# Mutating a minibinder against the acetolactate synthase small subunit

The surface covered by this binder brought together the end of a helix, the loop that follows it, and nearby strands and loops of the acetolactate synthase small subunit from an unclassified Candidatus Omnitrophota bacterium. It offered exposed hydrophobic side chains, with acidic residues to one side and a tyrosine and an arginine to the other. An 87-residue minibinder lay across it, making contact mostly through its strands.

Target sequence: MASERHTISCLVENHFGVLSRVSGLISARGFNIDSLTVSTTEDPTISRMTIVVDADALKLEQVKHQLYRLIDVIDVQELREGAFIDRELLLARVNANGAARAELERVASQFGGKLADAGDRSVVIEASGDTKTLDRLVERLKPHGITKLVRTGRVALEK

Starting binder: MVVRIVADRDAIRVYLNGRLVLDVPRRDVEALALFWKTAAGRWQRFRVSKDTPDADYVARIDRNDGEPFVKVVYTDGRVEKVELRDQ

The predicted pose of the binder on its target:
Amino acid sequence: MASERHTISCLVENHFGVLSRVSGLISARGFNIDSLTVSTTEDPTISRMTIVVDADALKLEQVKHQLYRLIDVIDVQELREGAFIDRELLLARVNANGAARAELERVASQFGGKLADAGDRSVVIEASGDTKTLDRLVERLKPHGITKLVRTGRVALEK
Amino acid sequence: MVVRIVADRDAIRVYLNGRLVLDVPRRDVEALALFWKTAAGRWQRFRVSKDTPDADYVARIDRNDGEPFVKVVYTDGRVEKVELRDQ
């Protein structure tokens, strides 16, 4: 079975060492973490971790089970395609000469973003949106030469 | 709703409104935790591990609060979730 990306939402106590144990558990099972975001929730003593992993379906169930074995983990939920809202922030430094700058501004605008910085030889493009939209933006920017790409990773909330 | 957790050296027992709903040998339990979310959005919890002193804990859970549950992590690696529903 081919591996694919999955989004896990994990509700944890905001407690010393929890992140280390979560990442260690995933690493020990040989899963690759594509992104991990962590922040407090509406309860400041509780954090939500959004973890994007590349795994097949059987390995994903193992990860969910192993996470839930941690006593500090209150809840583990897989967010299924089409059943969640996701957002991410992207900053990309892209090579730009004079003619390319206007094109890059147009591309940024098409994806709801903007130029956050404009220099003589490069620009910084800022955009927010769902992960798939930002992936398309990255593909659109590649021909110009992306010299630095920074993405926050996915935050997600089920519908 | 009233949830009571009594942990002695032999067993951990969970009561819902006086009714025994969970009775597990202490030696089989790595950790047990009670969780519930209040109507105000705050998580409340109580936990017992195999090395915790004896305990007699009482939680009074408002009917407008979220449903409480107990999570049990066993020494053999099993995990059990017991939802506590008052009727």
């Amino acid at each position: 079975m081919a591996s694919e990306r999955h989004t896990i939402s994990c509700l944890v106590e905001n407690h010393f060492g929890v992140l280390s144990r979560v990442s260690g558990l995933i690493s020990a099972r040989g899963f690759n973490i594509d992104s991990l975001t962590v922040s407090t929730t509406e309860d400041p003593t509780i954090s939500r971790m959004t973890i994007v992993v590349d795994a097949d379906a059987l390995k994903l169930e193992q990860v969910k089970h192993q996470l839930y074995r941690l006593i500090d983990v209150i809840d583990v939920q897989e967010l299924r395609e089409g059943a969640f809202i996701d957002r991410e922030l992207l900053l990309a430094r892209v090579n730009a000469n004079g003619a390319a700058r206007a094109e890059l501004e147009r591309v940024a605008s098409q994806f709801g973003g903007k130029l956050a910085d404009a220099g003589d030889r490069s620009v910084v493009i800022e955009a927010s949106g769902d992960t798939k939209t930002l992936d398309r933006l990255v593909e659109r920017l590649k021909p110009h030469g992306i010299t630095k790409l920074v993405r926050t990773g996915r935050v997600a909330l089920e519908k | 709703m009233v949830v009571r957790i009594v942990a002695d050296r032999d067993a951990i027992r969970v009561y819902l409104n006086g009714r025994l709903v969970l009775d597990v040998p202490r030696r089989d339990v790595e950790a047990l935790a009670l969780f519930w979310k209040t109507a105000a959005g705050r998580w409340q919890r109580f936990r017992v591990s195999k090395d915790t002193p004896d305990a007699d804990y009482v939680a009074r859970i408002d009917r407008n609060d979220g449903e409480p549950f107990v999570k049990v992590v066993y020494t053999d690696g099993r995990v059990e979730k017991v939802e506590l529903r008052d009727q």

All structures and binding changes here are computational predictions, not experimental observations. Each round mutated the working design, the best binder up to that point, and was judged against it.

Round 1. Binder Ala33, a strand residue resting on target Ile71, was changed to Trp. Computed binding stayed about level, and the mutation was not kept. Trp33 still touched Ile71 and binder Lys81 gained a salt bridge to target Asp75, but binder Ala31, Arg45 and Arg47 each lost some contact. Gains and losses may have cancelled.

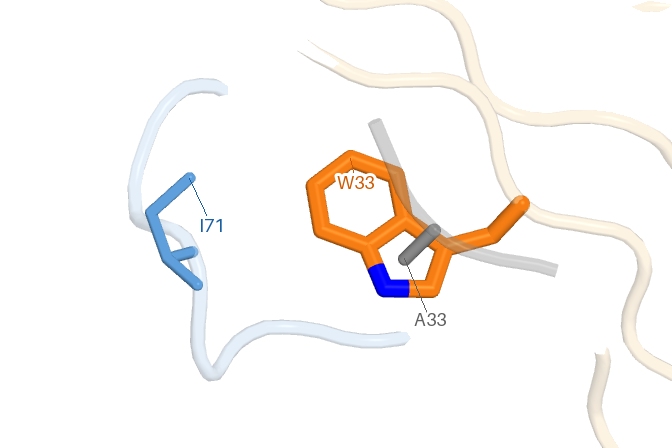
Ala33 to Trp beside target Ile71, with the old side chain gray, the new one orange and target residues blue. Throughout, dashed lines are the polar contacts of just the one model drawn; the discussion ignores those that don't recur across predictions.

Round 2. The mutation was Lys71 to Gln. From its strand, this binder lysine had packed on target Tyr68 and hydrogen-bonded to the backbone of Tyr68, Leu70 and Val73. The variant was predicted to bind far worse, with no reliable placement on the target. Lysine's charged tip suits the backbone carbonyls exposed where a helix ends, and the shorter, neutral glutamine probably could not substitute.

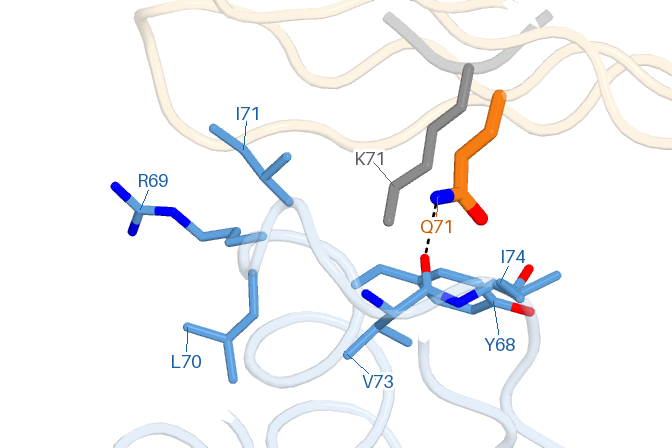
Lys71 to Gln, with target Tyr68, Leu70, Val73 and their neighbours.

Round 3. Two binder strand mutations came together, Arg45 to Tyr and Val79 to Glu. Arg45 had packed and formed a salt bridge with target Glu13 and hydrogen-bonded to Thr45, while Val79 lay against target Tyr68 and Arg69. Computed binding fell steeply, leaving the arrangement of the complex uncertain. Either a bulky ring near Glu13 or a charge at a packing position could have been responsible.

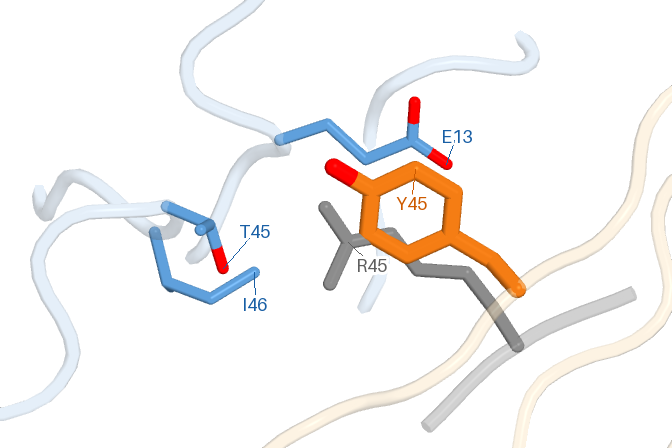
Arg45 to Tyr near target Glu13, Thr45 and Ile46.

Round 4. Binder Phe35 to Leu, at a strand position touching target Ile74, was paired with Lys71 to Tyr at the backbone-binding site. The pair was expected to reduce affinity greatly, and no dependable complex emerged. Given round 2, losing the lysine may have been enough, so little could be learned about Leu35.

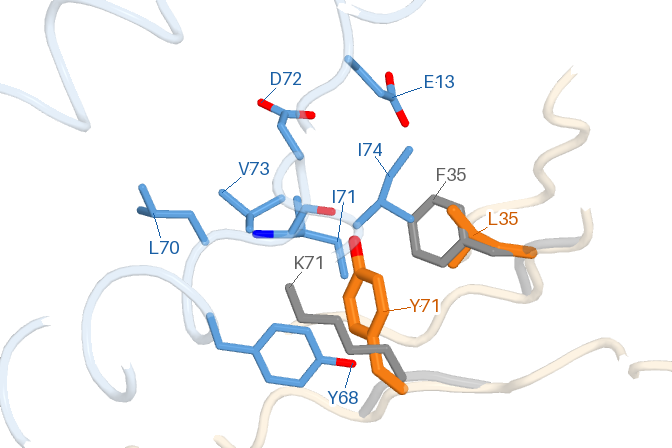
Lys71 to Tyr and Phe35 to Leu, overlaid on the earlier design's pose near target Tyr68, Val73 and Ile74.

Round 5. Binder Arg47, which reached from a strand to form salt bridges with target Glu13 and Asp72, became His. This variant was predicted to bind better and became the working design. His47 hydrogen-bonded to Glu13 and packed on both Glu13 and Ile71, while binder Phe35 also gained contact with Glu13. A compact polar ring apparently suited this border between acidic and hydrophobic surface better than a long, flexible charge.

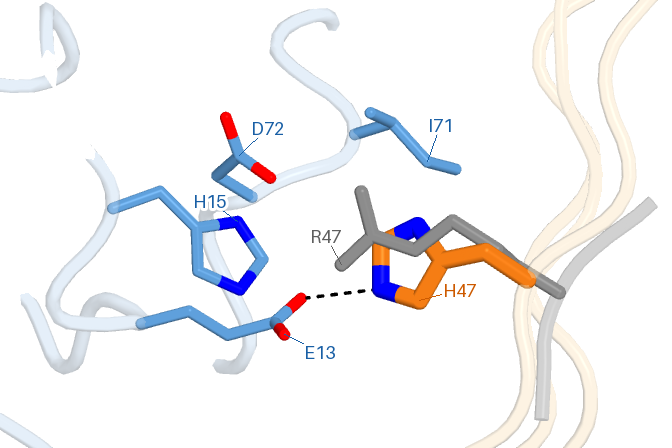
Arg47 to His among target Glu13, His15, Ile71 and Asp72.

Round 6. Arg45 to Met was tested alone, replacing the binder's partner for target Glu13 and Thr45. The result was expected to be a much weaker binder and could not be placed with confidence. Methionine retains much of arginine's length but cannot donate a hydrogen bond, which probably made it a poor neighbour for Glu13.

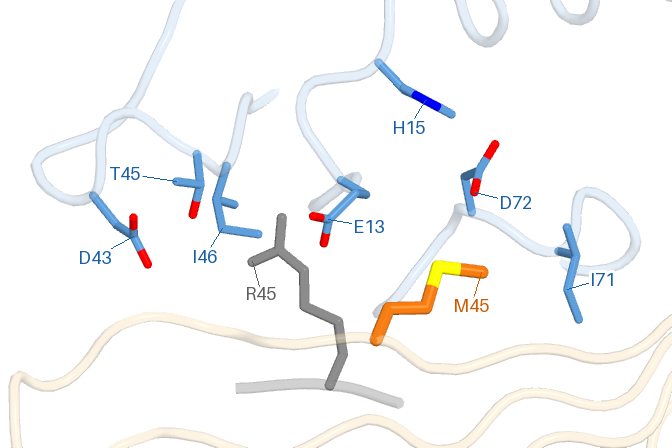
Arg45 to Met, with target Glu13, Thr45 and surrounding residues.

Round 7. The binder's strands received Lys37 to Ile and Val73 to Phe. Lys37 had formed a salt bridge with target Glu42, and Val73 had touched target Ile71. The variant ranked far lower, without a trustworthy binding geometry. The lost charge pair and crowding by the new ring were both plausible causes, and neither was tested separately.

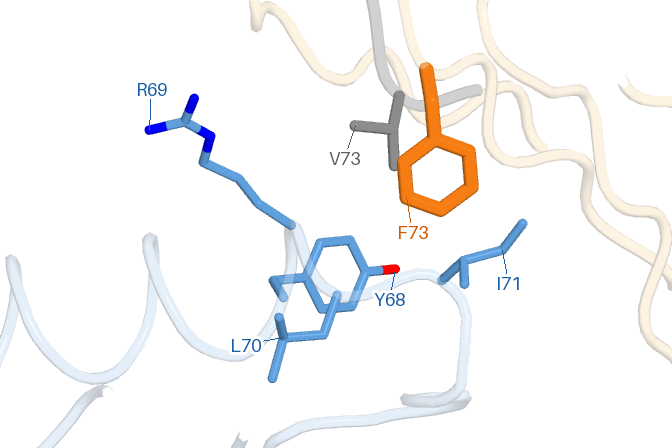
Binder Val73 to Phe beside target Tyr68, Arg69, Leu70 and Ile71.

Round 8. Binder Lys71, which now packed on target Ile71 in addition to its earlier contacts, was changed to Leu. Computed binding went down sharply, and the binder's position became unclear. Leucine could in principle mimic the lysine's hydrocarbon stem, but its side chain has nothing to offer backbone carbonyls.

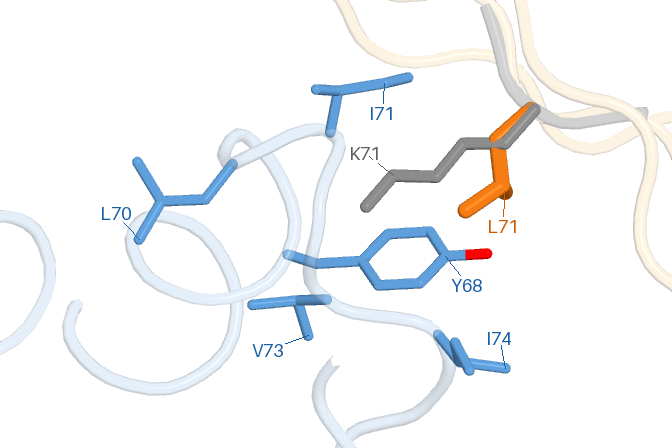
Lys71 to Leu, superimposed on the earlier design's pose by target Tyr68, Leu70, Ile71 and Val73.

Round 9. Arg45 to Ser shortened the binder side chain that met target Glu13 and Thr45. The mutation was expected to enhance affinity and joined His47 in the working design. Ser45 hydrogen-bonded to Glu13, although the salt bridge and the Thr45 contact disappeared, as did the packing of His47 on Glu13. Taken with the methionine result, this suggested that a hydrogen bond donor mattered more here than charge. The contacts alone did not explain why serine beat arginine.

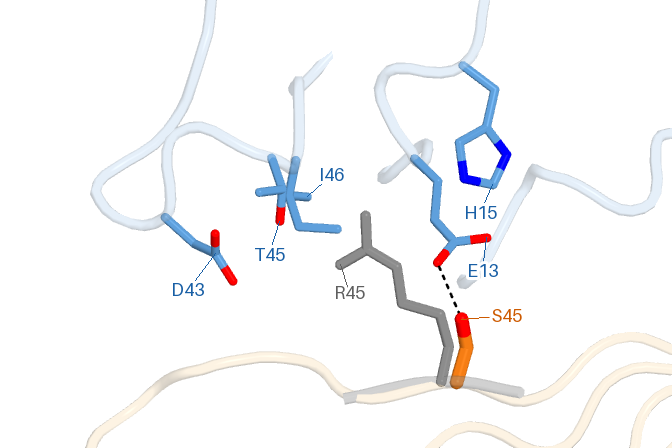
Arg45 to Ser near target Glu13, Asp43 and Thr45.

Round 10. Phe35 to Asp was combined with Arg42 to Tyr. Binder Phe35 had packed on target Glu13 and Ile74, and Arg42, on the adjacent strand, had formed a salt bridge with target Asp43. The design was predicted to bind much worse, and its docking was unresolved. Placing an acid beside Glu13 and a hydrophobic residue looked costly, though the lost salt bridge may also have contributed.

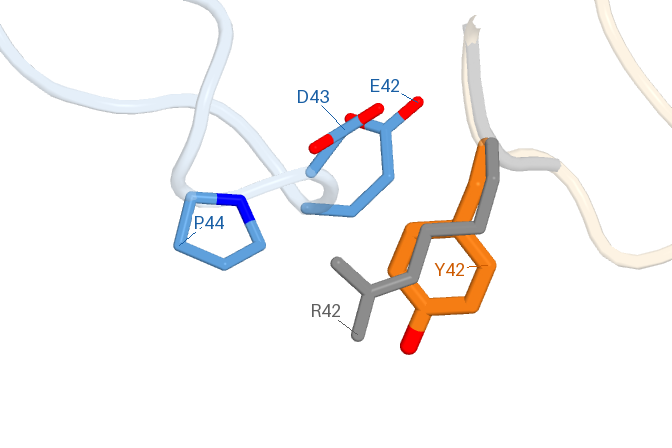
Arg42 to Tyr beside target Glu42, Asp43 and Pro44.

Round 11. Met took the place of binder Lys71 against the target's Tyr68 to Val73 stretch. The variant ranked far below the working design, with no convincing bound structure. Methionine is close to lysine in shape, so the missing charged, hydrogen-bonding tip was the likeliest cause.

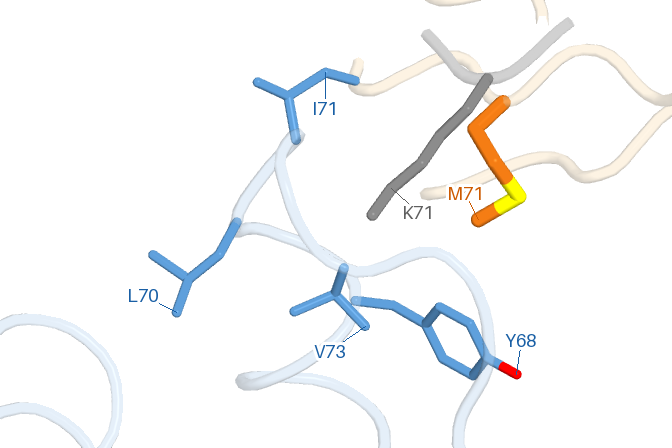
Lys71 to Met facing target Tyr68, Leu70, Ile71 and Val73.

Round 12. Binder Ala31 and Ala33, both lying on target Ile71, became Leu and Asp, respectively. Together they were expected to reduce affinity severely, and the complex was poorly defined. Position 33 had tolerated tryptophan, so its new charge was more suspect than its size, but crowding by Leu31 could not be excluded.

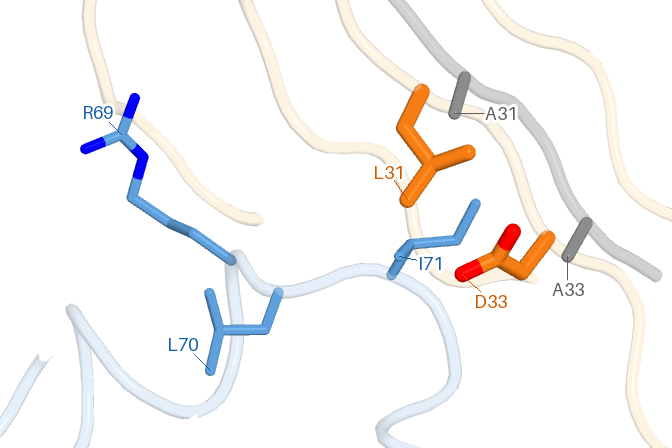
Ala31 to Leu and Ala33 to Asp near target Arg69, Leu70 and Ile71.

Round 13. The mutations were Phe35 to Met, over target Glu13 and Ile74, and Arg42 to Glu, opposite target Asp43. Computed binding went down, and the pair was dropped. Met35 kept the Ile74 contact but lost Glu13, while Glu42 only grazed Asp43. Reduced packing, repulsion between the acids, or both could account for the decline.

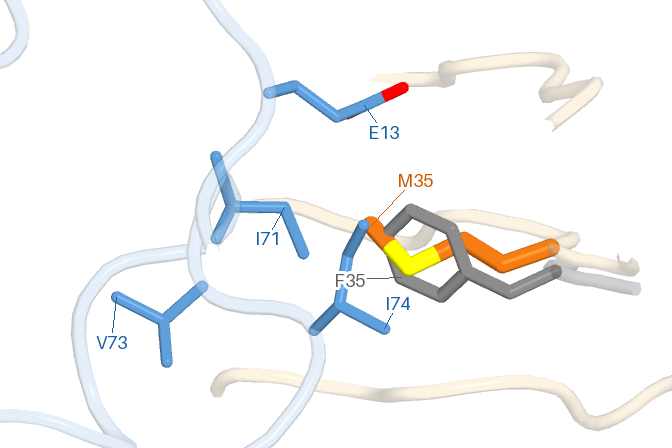
Phe35 to Met with target Glu13, Ile71, Val73 and Ile74.

Round 14. Binder Leu32 and Gly77 both became Phe. Leu32, in a strand, had scarcely reached target Ile71, and Gly77, in a loop, had made a backbone hydrogen bond with target Arg69. Predicted binding was essentially unchanged, so the working design stood. Phe32 remained peripheral, Phe77 kept the hydrogen bond and added packing on Arg69, and binder Lys81 met target Tyr68. There seemed to be room for the rings but little benefit.

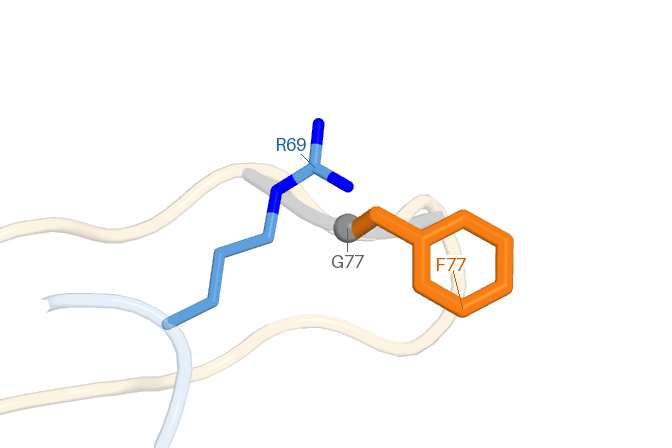
Gly77 to Phe next to target Arg69.

Round 15. Gly41 to Ala was tried with Val79 to Ala. Binder Gly41, in a strand, had just brushed target Asp43, whereas Val79 had packed on target Tyr68 and Arg69. The variant was expected to be a weaker binder. Ala41 made only glancing contact with Glu42 and Asp43, and Ala79 touched Tyr68 but no longer Arg69. That lost packing was a plausible cause, though the mutations were not separated.

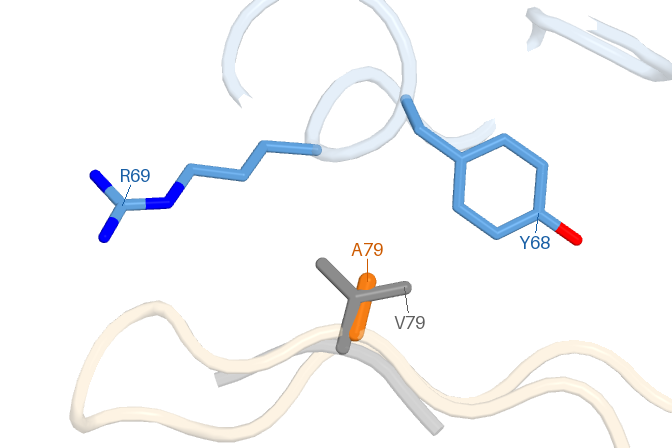
Val79 to Ala against target Tyr68 and Arg69.

Round 16. Lys71 to Ile put a branched side chain where the binder had hydrogen-bonded to the backbone of target Tyr68, Leu70 and Val73. It was predicted to bind far worse, with no settled orientation. Isoleucine generally suits strands, but like leucine and methionine it presumably left those carbonyls without a partner.

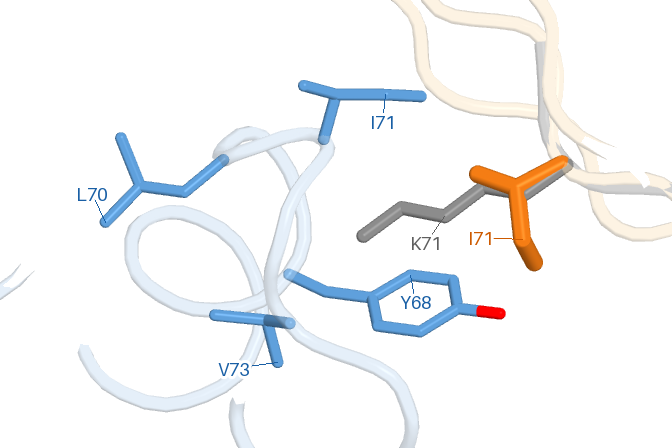
Lys71 to Ile, laid onto the earlier design's pose by target Tyr68, Leu70, Ile71 and Val73.

Round 17. Val58 to Thr accompanied Gly77 to Asp. Binder Val58, in a strand, had no consistent target contact, and Gly77 had its backbone hydrogen bond with target Arg69. Computed binding went up, and both mutations were kept. Asp77 formed a salt bridge with Arg69, a hydrogen bond with Gln66 and a backbone hydrogen bond with His65. Binder Tyr74 and Asp76 gained backbone hydrogen bonds with Arg69, and binder Val73 packed on it. This network was the likely reason, although Thr58, which still lacked steady contact, was never tested apart.

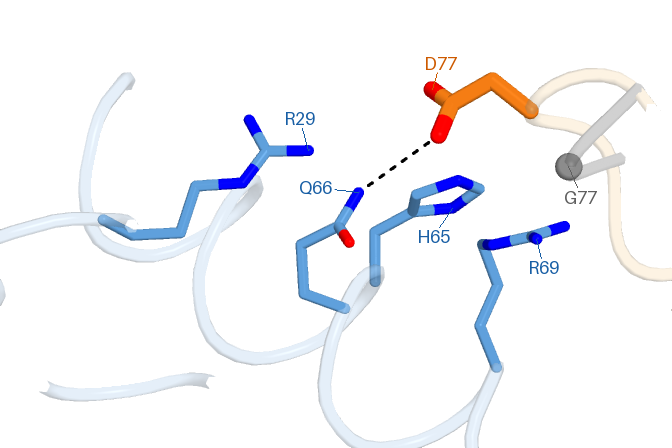
Gly77 to Asp with target Arg29, His65, Gln66 and Arg69.

The best design came from round 17 and carried Arg45 to Ser, Arg47 to His, Val58 to Thr and Gly77 to Asp. It was predicted to bind far better than the starting binder, with a confidently modelled interface.

Final binder: MVVRIVADRDAIRVYLNGRLVLDVPRRDVEALALFWKTAAGRWQSFHVSKDTPDADYTARIDRNDGEPFVKVVYTDDRVEKVELRDQ

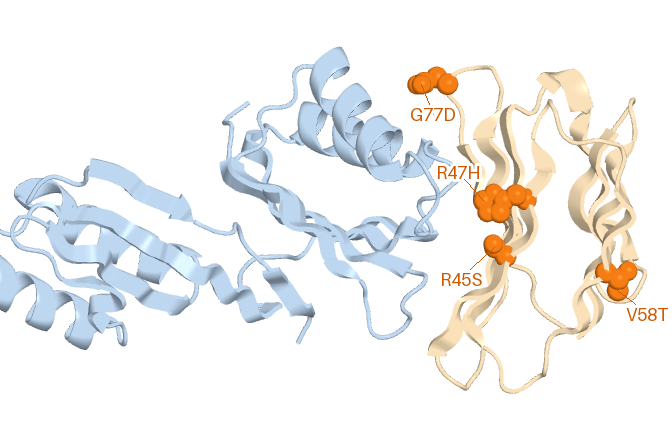
The whole final complex, with the target pale blue, the binder pale orange and side chains that differ from the start as orange spheres.

For this target, the predictions favored keeping lysine at binder position 71, aimed at the backbone of target Tyr68, Leu70 and Val73. Every variant that replaced it ranked far lower. Hydrophobic packing ran alongside: binder Ala31 and Ala33 on target Ile71, Phe35 and Phe69 on Ile74, and Trp43 on Leu11, Ile46 and Ile74. Phe69 and Trp43 were never mutated, so their importance rested on contacts alone.

Near target Glu13, the predictions preferred compact hydrogen bond donors, Ser45 and His47, to the original arginines and disfavored methionine at binder position 45. Paired mutations gave more tentative support to binder Arg42 opposite target Asp43, an acid at 77 facing target Arg69 and Gln66, and valine at 79 against Tyr68 and Arg69. They also argued against acids at the packing positions 33, 35 and 79, while extra aromatic bulk at 32, 33 or 77 brought no predicted gain.